# Mutating a minibinder against a BppU N-terminal domain-containing protein

Target, a BppU N-terminal domain-containing protein: MSSFKVPLKIDQGGTFQKVVTWKAGTPATPVDLTGCSALAHIRAKISSPTTLLELSTSDGTITLGDDAGTVTIAIDAETTAAITWTQAVYDLEIYFPDGTVRRLLSGTVTVSPEVTRD

Starting 90-residue minibinder: SYEEELLAEMSGFPEEVRQFAREVLREAARRFPDVEDVDEDEFSRFLYRRFRRVLRSRADIEAAMDIVAAFYFRAGGRSSFVWLNNNYDQ

The two are predicted to dock like this:
Amino acid sequence: MSSFKVPLKIDQGGTFQKVVTWKAGTPATPVDLTGCSALAHIRAKISSPTTLLELSTSDGTITLGDDAGTVTIAIDAETTAAITWTQAVYDLEIYFPDGTVRRLLSGTVTVSPEVTRD
Amino acid sequence: SYEEELLAEMSGFPEEVRQFAREVLREAARRFPDVEDVDEDEFSRFLYRRFRRVLRSRADIEAAMDIVAAFYFRAGGRSSFVWLNNNYDQ
């Protein structure tokens, strides 16, 4: 199952938040993410050995909404202000309690440089 | 047929809305021809702007959007989809 393409557009120095709701079935219902965890790596290229940023449920940058099926990516302003790159790629994986791993999201990450600075 | 399944899922809506949904699905396939390369913000705004023309309540609009989205992604081999919430009505 391939991921859903969701580009991320980060304004440097601003708080970033992106919320998606995962739905499945007919009729479409939110996917229950209770007990799941998530991990996302941002890299310059797919093959890059260095992670530019790591986002996870364990550090709070990703929050899962249980039976609401929501995935929230949140990056604080201090972190976005420190970004030195303007383009990258990412994917986000969901880890289910039964050991299933689903690559849910992927896409480009673009960073808009701030004009107003300290 | 595939479109007949869509119309069946739309059975809770008036006939005019059901036929409109069929046309919206066809338009979605033309505007977003690669299900693997869909910008989800653009896609959700597209659906919302279409259904707000024929439906009044947010709940009805979102129900129609869910149905059409499920069929659009299923045509590309996907059994699920994601929504990028909250700003498509702006």

All structures and binding effects described here were computed rather than measured.

## Trial 1: D37→W + G77→L

Binder loop residue D37 formed a salt bridge with target K5, while G77, also in a loop, made no lasting contact. The variant was thought to leave the binder far less able to bind, so the starting design remained the template. No reliable pose emerged. Losing the charge pair or crowding a glycine position could have been responsible.

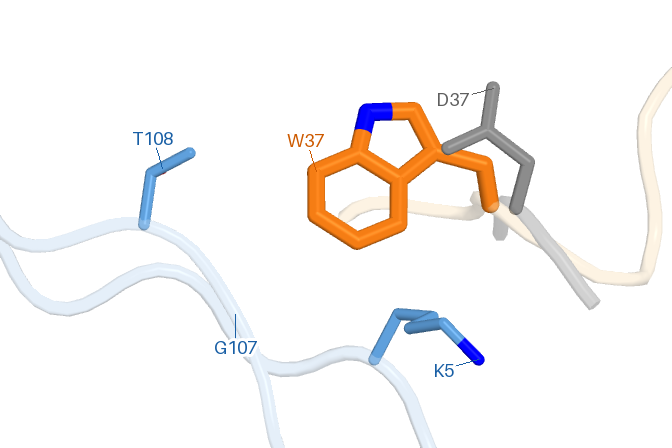
D37→W near target K5, G107 and T108, with the old side chain gray, the new one orange and target residues blue. In every panel, a dashed line is a polar contact in that particular model; the text follows the consensus of the predictions, so the two can differ.

## Trial 2: V38→W + D39→M + F81→D + L84→I

Binder loop residues V38 and D39 grazed target K5 and P7. In the binder's strand, F81 shared backbone hydrogen bonding with target K23 and lay against K23 and A28, while L84 touched target V6. According to the prediction, the variant bound far worse than the template. It could not be placed reliably. Trading an aromatic ring for a small acid was one plausible cause among several.

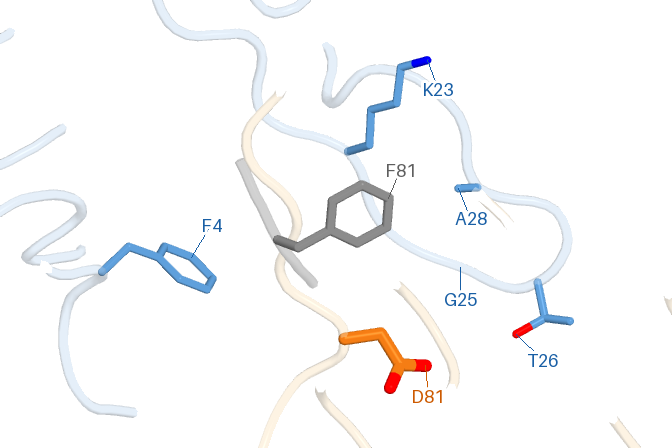
F81→D overlaid on the earlier pose, with target F4, K23, G25, T26 and A28.

## Trial 3: D37→F + V82→I

Binder D37 paired with target K5, and strand residue V82 rested against target F4, W22 and L105. The predicted verdict was strongly beneficial, and the variant became the template.

F37 found no stable partner, while I82 met target F4, V20 and W22. Binder E9 gained contact with target P27 and binder R74 hydrogen-bonded to target T26, although binder D41 lost its salt bridge to target K18. Isoleucine, branched and nonpolar like valine, plausibly suited this hydrophobic patch, but neither mutation was tested alone.

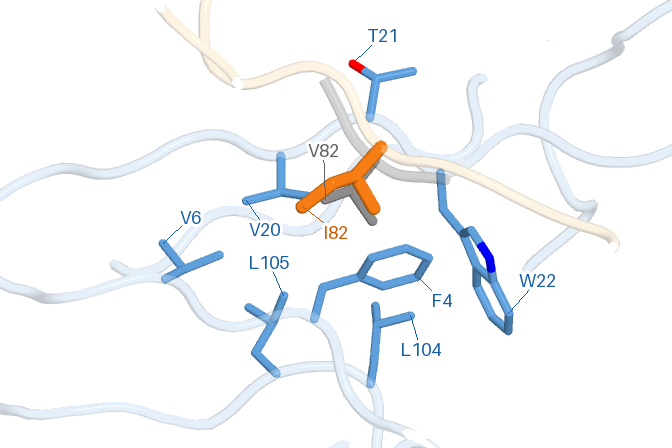
V82→I among target F4, V6, V20, W22, L104 and L105.

## Trial 4: R78→I + F81→Y

Binder loop residue R78 hydrogen-bonded to the backbone of target S2 and leaned on F4, close to the like charge of R102. Binder F81 lay along target K23 and A28. For this variant, the modelled interface bound far worse, and the template was kept. Without a trustworthy pose, no contacts were available to explain the drop.

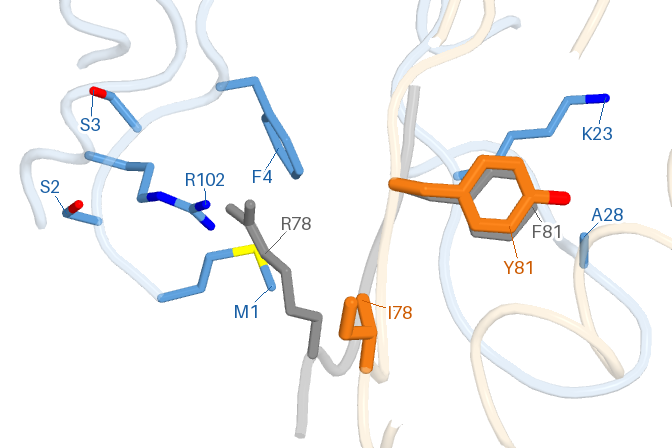
R78→I and F81→Y near target S2, F4, K23, A28 and R102.

## Trial 5: E40→M + F81→Y

Binder E40, in helix 3, had no persistent contact, and F81 again lay along target K23 and A28. Grafting these mutations onto the template greatly loosened its predicted grip, so they were dropped.

M40 reached target F4 and V6 and made backbone hydrogen bonding with K5. However, Y81 only brushed the target and lost the backbone bond to K23, while binder S80 lost its packing with target W22. Disturbed strand pairing may have outweighed the new contacts.

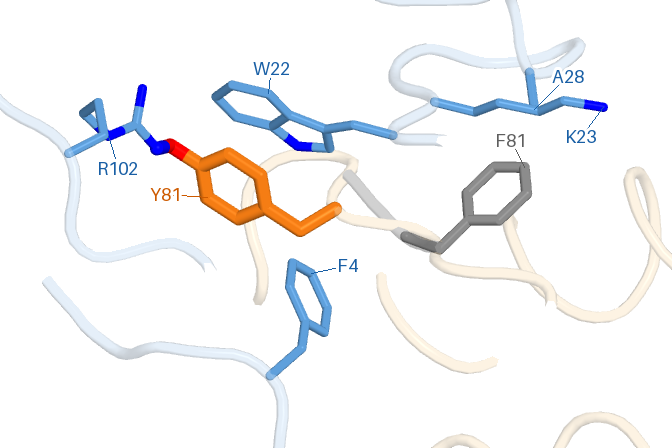
F81→Y near target F4, W22, K23, A28 and R102.

## Trial 6: E9→Q + E62→Y + R78→I + I82→V

Binder E9, in helix 1, touched target P27, and E62, in helix 4, had no regular partner. R78 met target S2 and F4, and I82 met F4, V20 and W22. The changes seemed to hurt predicted binding and were not kept.

Q9 only skimmed the target's loop and Y62 added no contact. I78 retained target F4, but V82 lost V20. Hydrogen bonds to target S2 and T26 also disappeared, suggesting losses with little compensation.

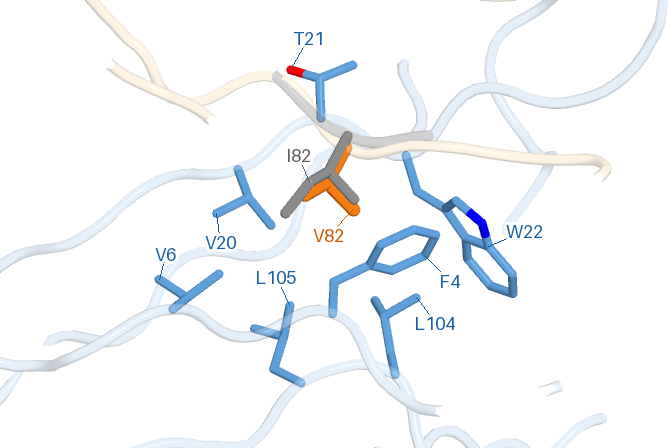
I82→V among target F4, V6, V20, W22, L104 and L105.

## Trial 7: E40→M + S44→Y + R78→I + I82→V

Binder E40 and S44, both in helix 3, lacked stable contacts. R78 touched target S2 and F4, and I82 touched F4, V20 and W22. The variant was expected to be better able to bind, and it became the template.

M40 lay across target F4, K5 and V6, with backbone hydrogen bonding to K5, while Y44 stayed unengaged. I78 kept target F4 without placing a positive charge beside R102, and V82 reached F4, V20, W22, L104 and L105. Binder D41 regained target K18, and binder D39 and F73 met target P7 and F4. Broader nonpolar packing probably helped. Trial 6 shared the mutations at 78 and 82, so their value appeared to depend on the accompanying changes.

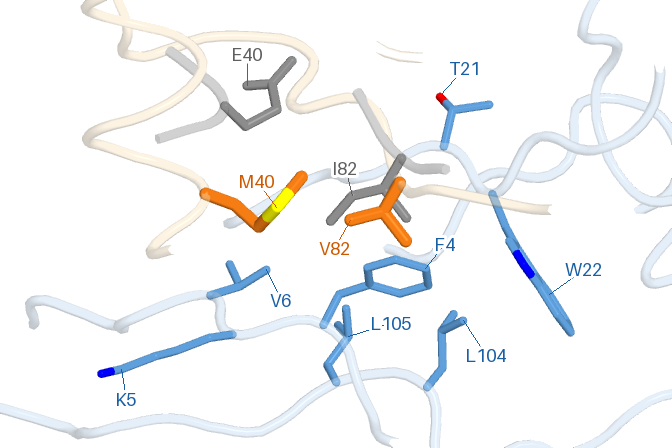
I82→V and E40→M with target F4, K5, V6, W22, L104 and L105.

## Trial 8: V38→D + D39→Q

Binder V38 lightly touched target K5, and D39 sat against target P7. The prediction had this variant binding far worse than the template, which stood.

D38 formed no salt bridge with target K5, and Q39 left P7. Neighboring M40 lost its hold on target F4 and K5, including the backbone bond. This binder loop may therefore have served to position M40.

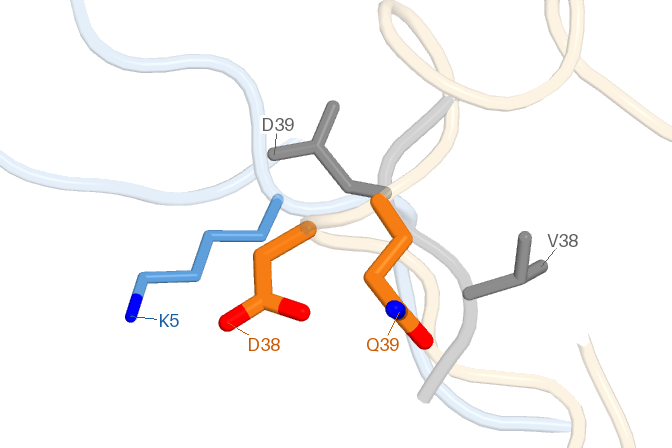
V38→D and D39→Q near target K5, with the old binder overlaid on the new pose.

## Trial 9: D41→E + I78→R + F81→E + N85→D

Binder D41 paired with target K18, I78 touched F4, and F81 covered F4, K23 and A28. Just past the strand, binder N85 hydrogen-bonded to target V19 and T21 and lay against V19 and V20. The computed verdict was strongly detrimental, and nothing was carried forward.

E41 preserved the salt bridge, and R78 bonded to the target's S2 and S3 backbone but again approached R102. E81 kept only its backbone bond, and D85 lost target V20 and T21. Aspartate lacks asparagine's side-chain hydrogen-bond donor, and glutamate offers no ring for packing, so either could have contributed.

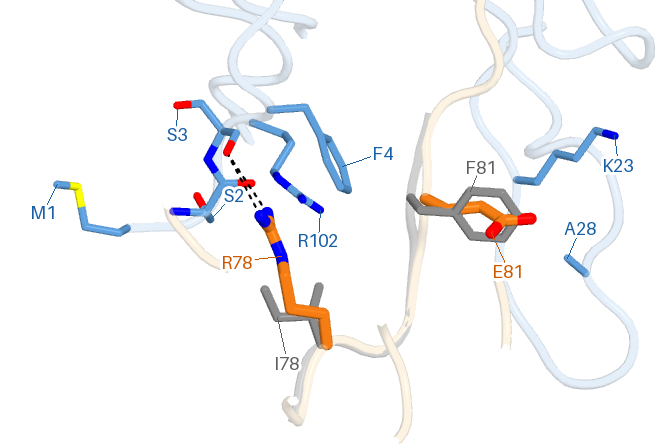
F81→E and I78→R near target S2, S3, F4, K23, A28 and R102.

## Trial 10: F81→E + V82→S

Binder F81 covered target F4, K23 and A28, and V82 occupied the patch around target W22. The interface was predicted to bind far worse, leaving the template unchanged. No credible pose was found. Making both strand residues polar probably removed much of the hydrophobic surface that seated the strand.

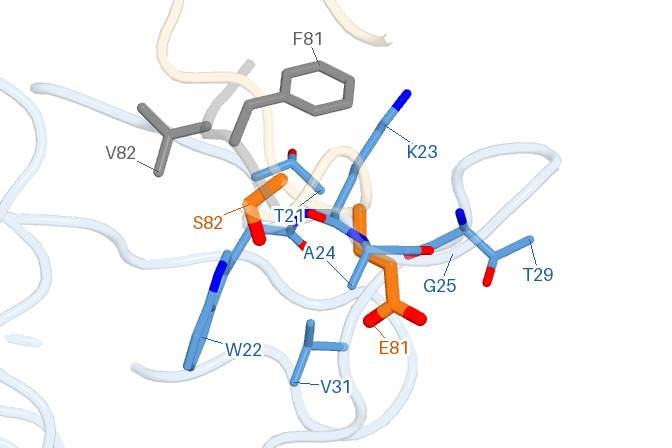
F81→E and V82→S overlaid on the earlier pose, with target T21, W22, K23, A24 and G25.

## Trial 11: M40→Y + A70→W

Binder M40 spanned target F4 to V6, and A70, in helix 4, just reached target A28. Adding these mutations sharply weakened the template's modelled grip, and they were discarded.

W70 touched target G25, but Y40 lost methionine's contacts. Binder R74 also lost target T26, and binder F81 lost target F4. The bulky rings may have shifted the binder out of its close fit.

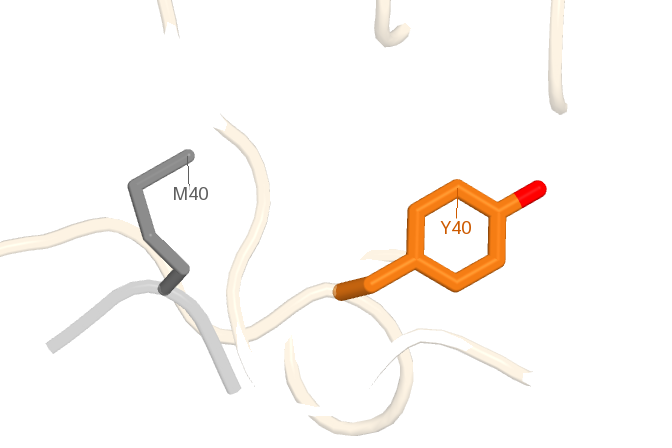
M40→Y with the old binder overlaid on the new pose and no target residue close enough to draw.

## Trial 12: E36→V + F81→K

Binder loop residue E36 grazed target S2 and S3, while F81 lay against target F4, K23 and A28. The pair appeared to hurt predicted binding badly and was set aside. The variant had no dependable pose. Lysine would have removed the ring and put a positive charge near target K23, a likely but unisolated cause.

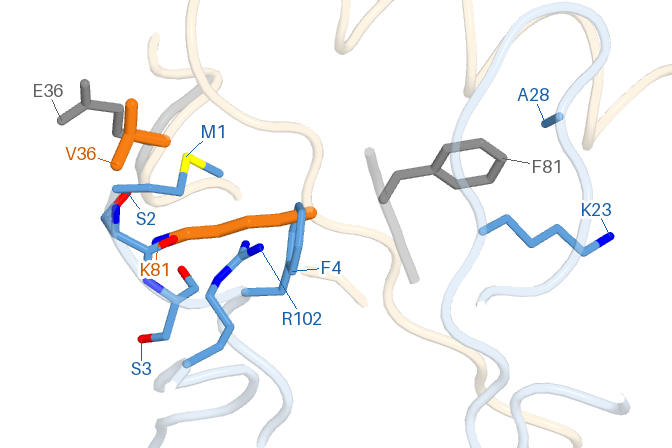
F81→K and E36→V overlaid on the earlier pose, with target S2, S3, F4, K23, A28 and R102.

## Trial 13: D39→N + F73→I

Binder D39 touched target P7, and F73, in helix 4, rested on target F4. The variant was thought to be less able to bind, so the template stayed. N39 kept its contact, whereas I73 no longer held target F4. This suggested that the shorter side chain could not replace the ring, although the lost charge at 39 might also have mattered.

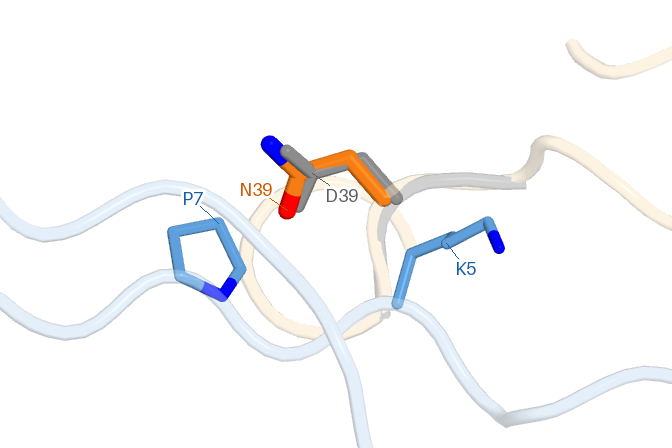
D39→N beside target K5 and P7.

## Trial 14: E9→R + E36→T + F73→L + R74→G

Binder E9 touched target P27, E36 brushed S2 and S3, F73 met F4, and R74 hydrogen-bonded to T26. By the prediction, the variant bound far worse than the template and was not adopted.

R9 made only glancing contact, and T36, L73 and G74 made none that lasted. Helix 4 thus lost its hold on target F4 and T26, and glycine may also have destabilized that helix.

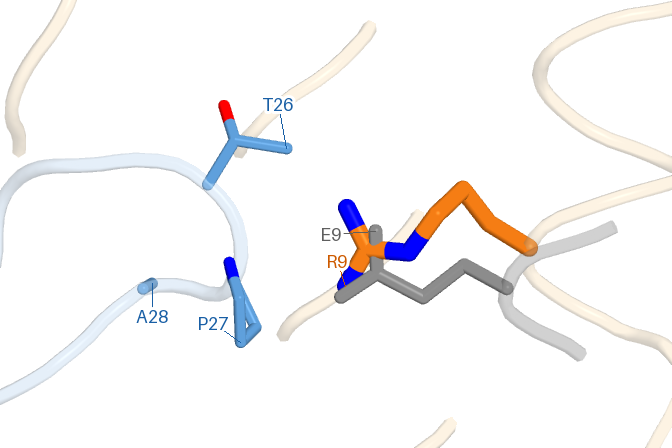
E9→R near target T26, P27 and A28.

## Trial 15: F37→D + F81→Y

Binder F37 only skimmed target K5, while F81 covered target F4, K23 and A28. The modelled verdict was beneficial, and the variant became the template.

D37 restored the salt bridge to target K5, and Y81 retained phenylalanine's contacts and backbone bond, although binder E9 lost target P27. The charge pair was a plausible source of the gain, but it was not isolated. Tyrosine had accompanied large losses in trials 4 and 5, so its fit probably depended on the surrounding sequence.

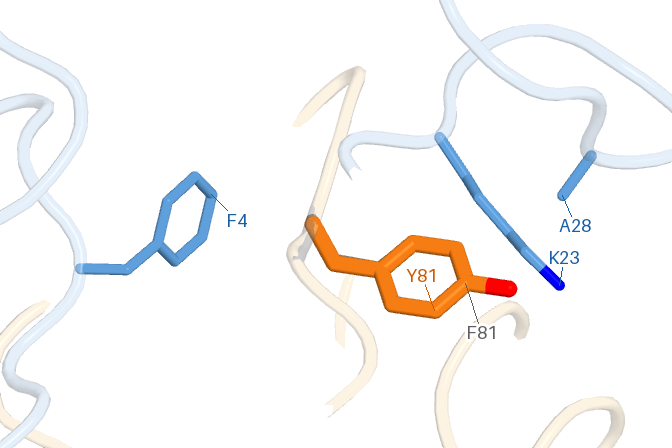
F81→Y beside target F4, K23 and A28.

## Trial 16: D66→Y + N85→S

Binder D66, in helix 4, formed a salt bridge with target K23, and N85 engaged target V19, V20 and T21. The variant's interface was computed to bind far worse, and the template was retained.

Neither Y66 nor S85 held a contact. Binder I78 moved from target F4 to M1, and binder V82 lost target L105. Removing polar anchors at both ends of the paired target strand may have let the binder slip.

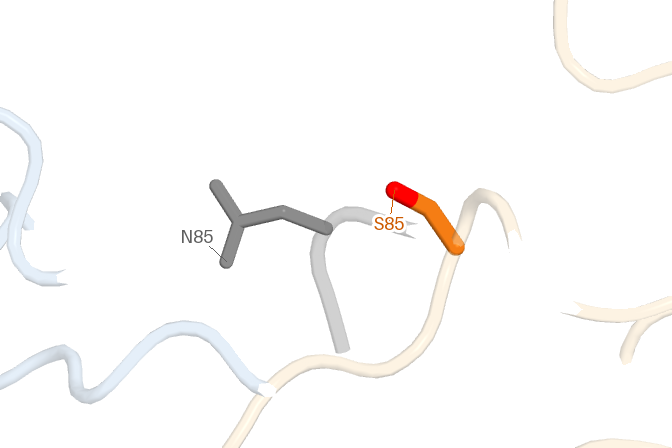
N85→S with the old binder overlaid on the new pose and no target residue close enough to draw.

## The resulting design

The best design overall came from trial 15: SYEEELLAEMSGFPEEVRQFAREVLREAARRFPDVEDVDMDEFYRFLYRRFRRVLRSRADIEAAMDIVAAFYFRAGGISSYVWLNNNYDQ

It carried E40→M + S44→Y + R78→I + F81→Y relative to the start, with positions 37 and 82 back at their original residues. Its interface was modelled with confidence, and its predicted binding was far better than the starting design's.

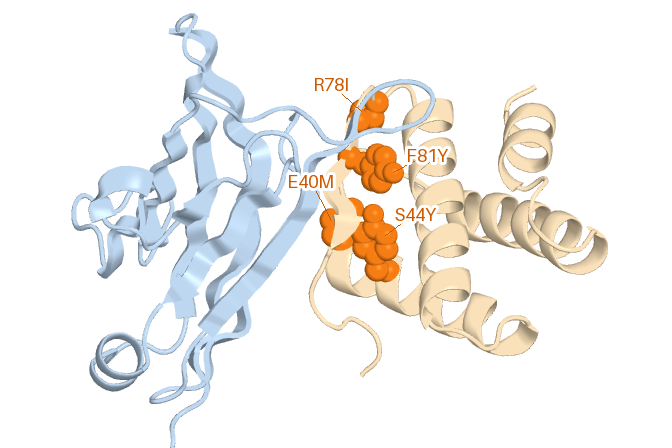
The final complex, with the target pale blue, the binder pale orange and side chains differing from the start as orange spheres.

## What the target wanted

The predictions favored a binder strand paired with the target's, through backbone hydrogen bonds from binder 81, 83 and 85 to target K23, T21 and V19. They favored an aromatic residue at binder 81, valine or isoleucine at 82 facing the patch around target W22, and asparagine at 85. Binder M40, F73, I78 and L84 supplied further nonpolar cover around target F4 and V6.

Around this core, the preferred design set binder D37, D41 and D66 against target K5, K18 and K23, and hydrogen-bonded binder R74 to target T26.

The predictions argued against charge at binder 81, serine at 82, serine or aspartate at 85, aliphatic replacements for F73, bulky rings at 40 and 70, and disturbing the loop at 38 and 39. Because every trial combined mutations, these preferences remained inferences.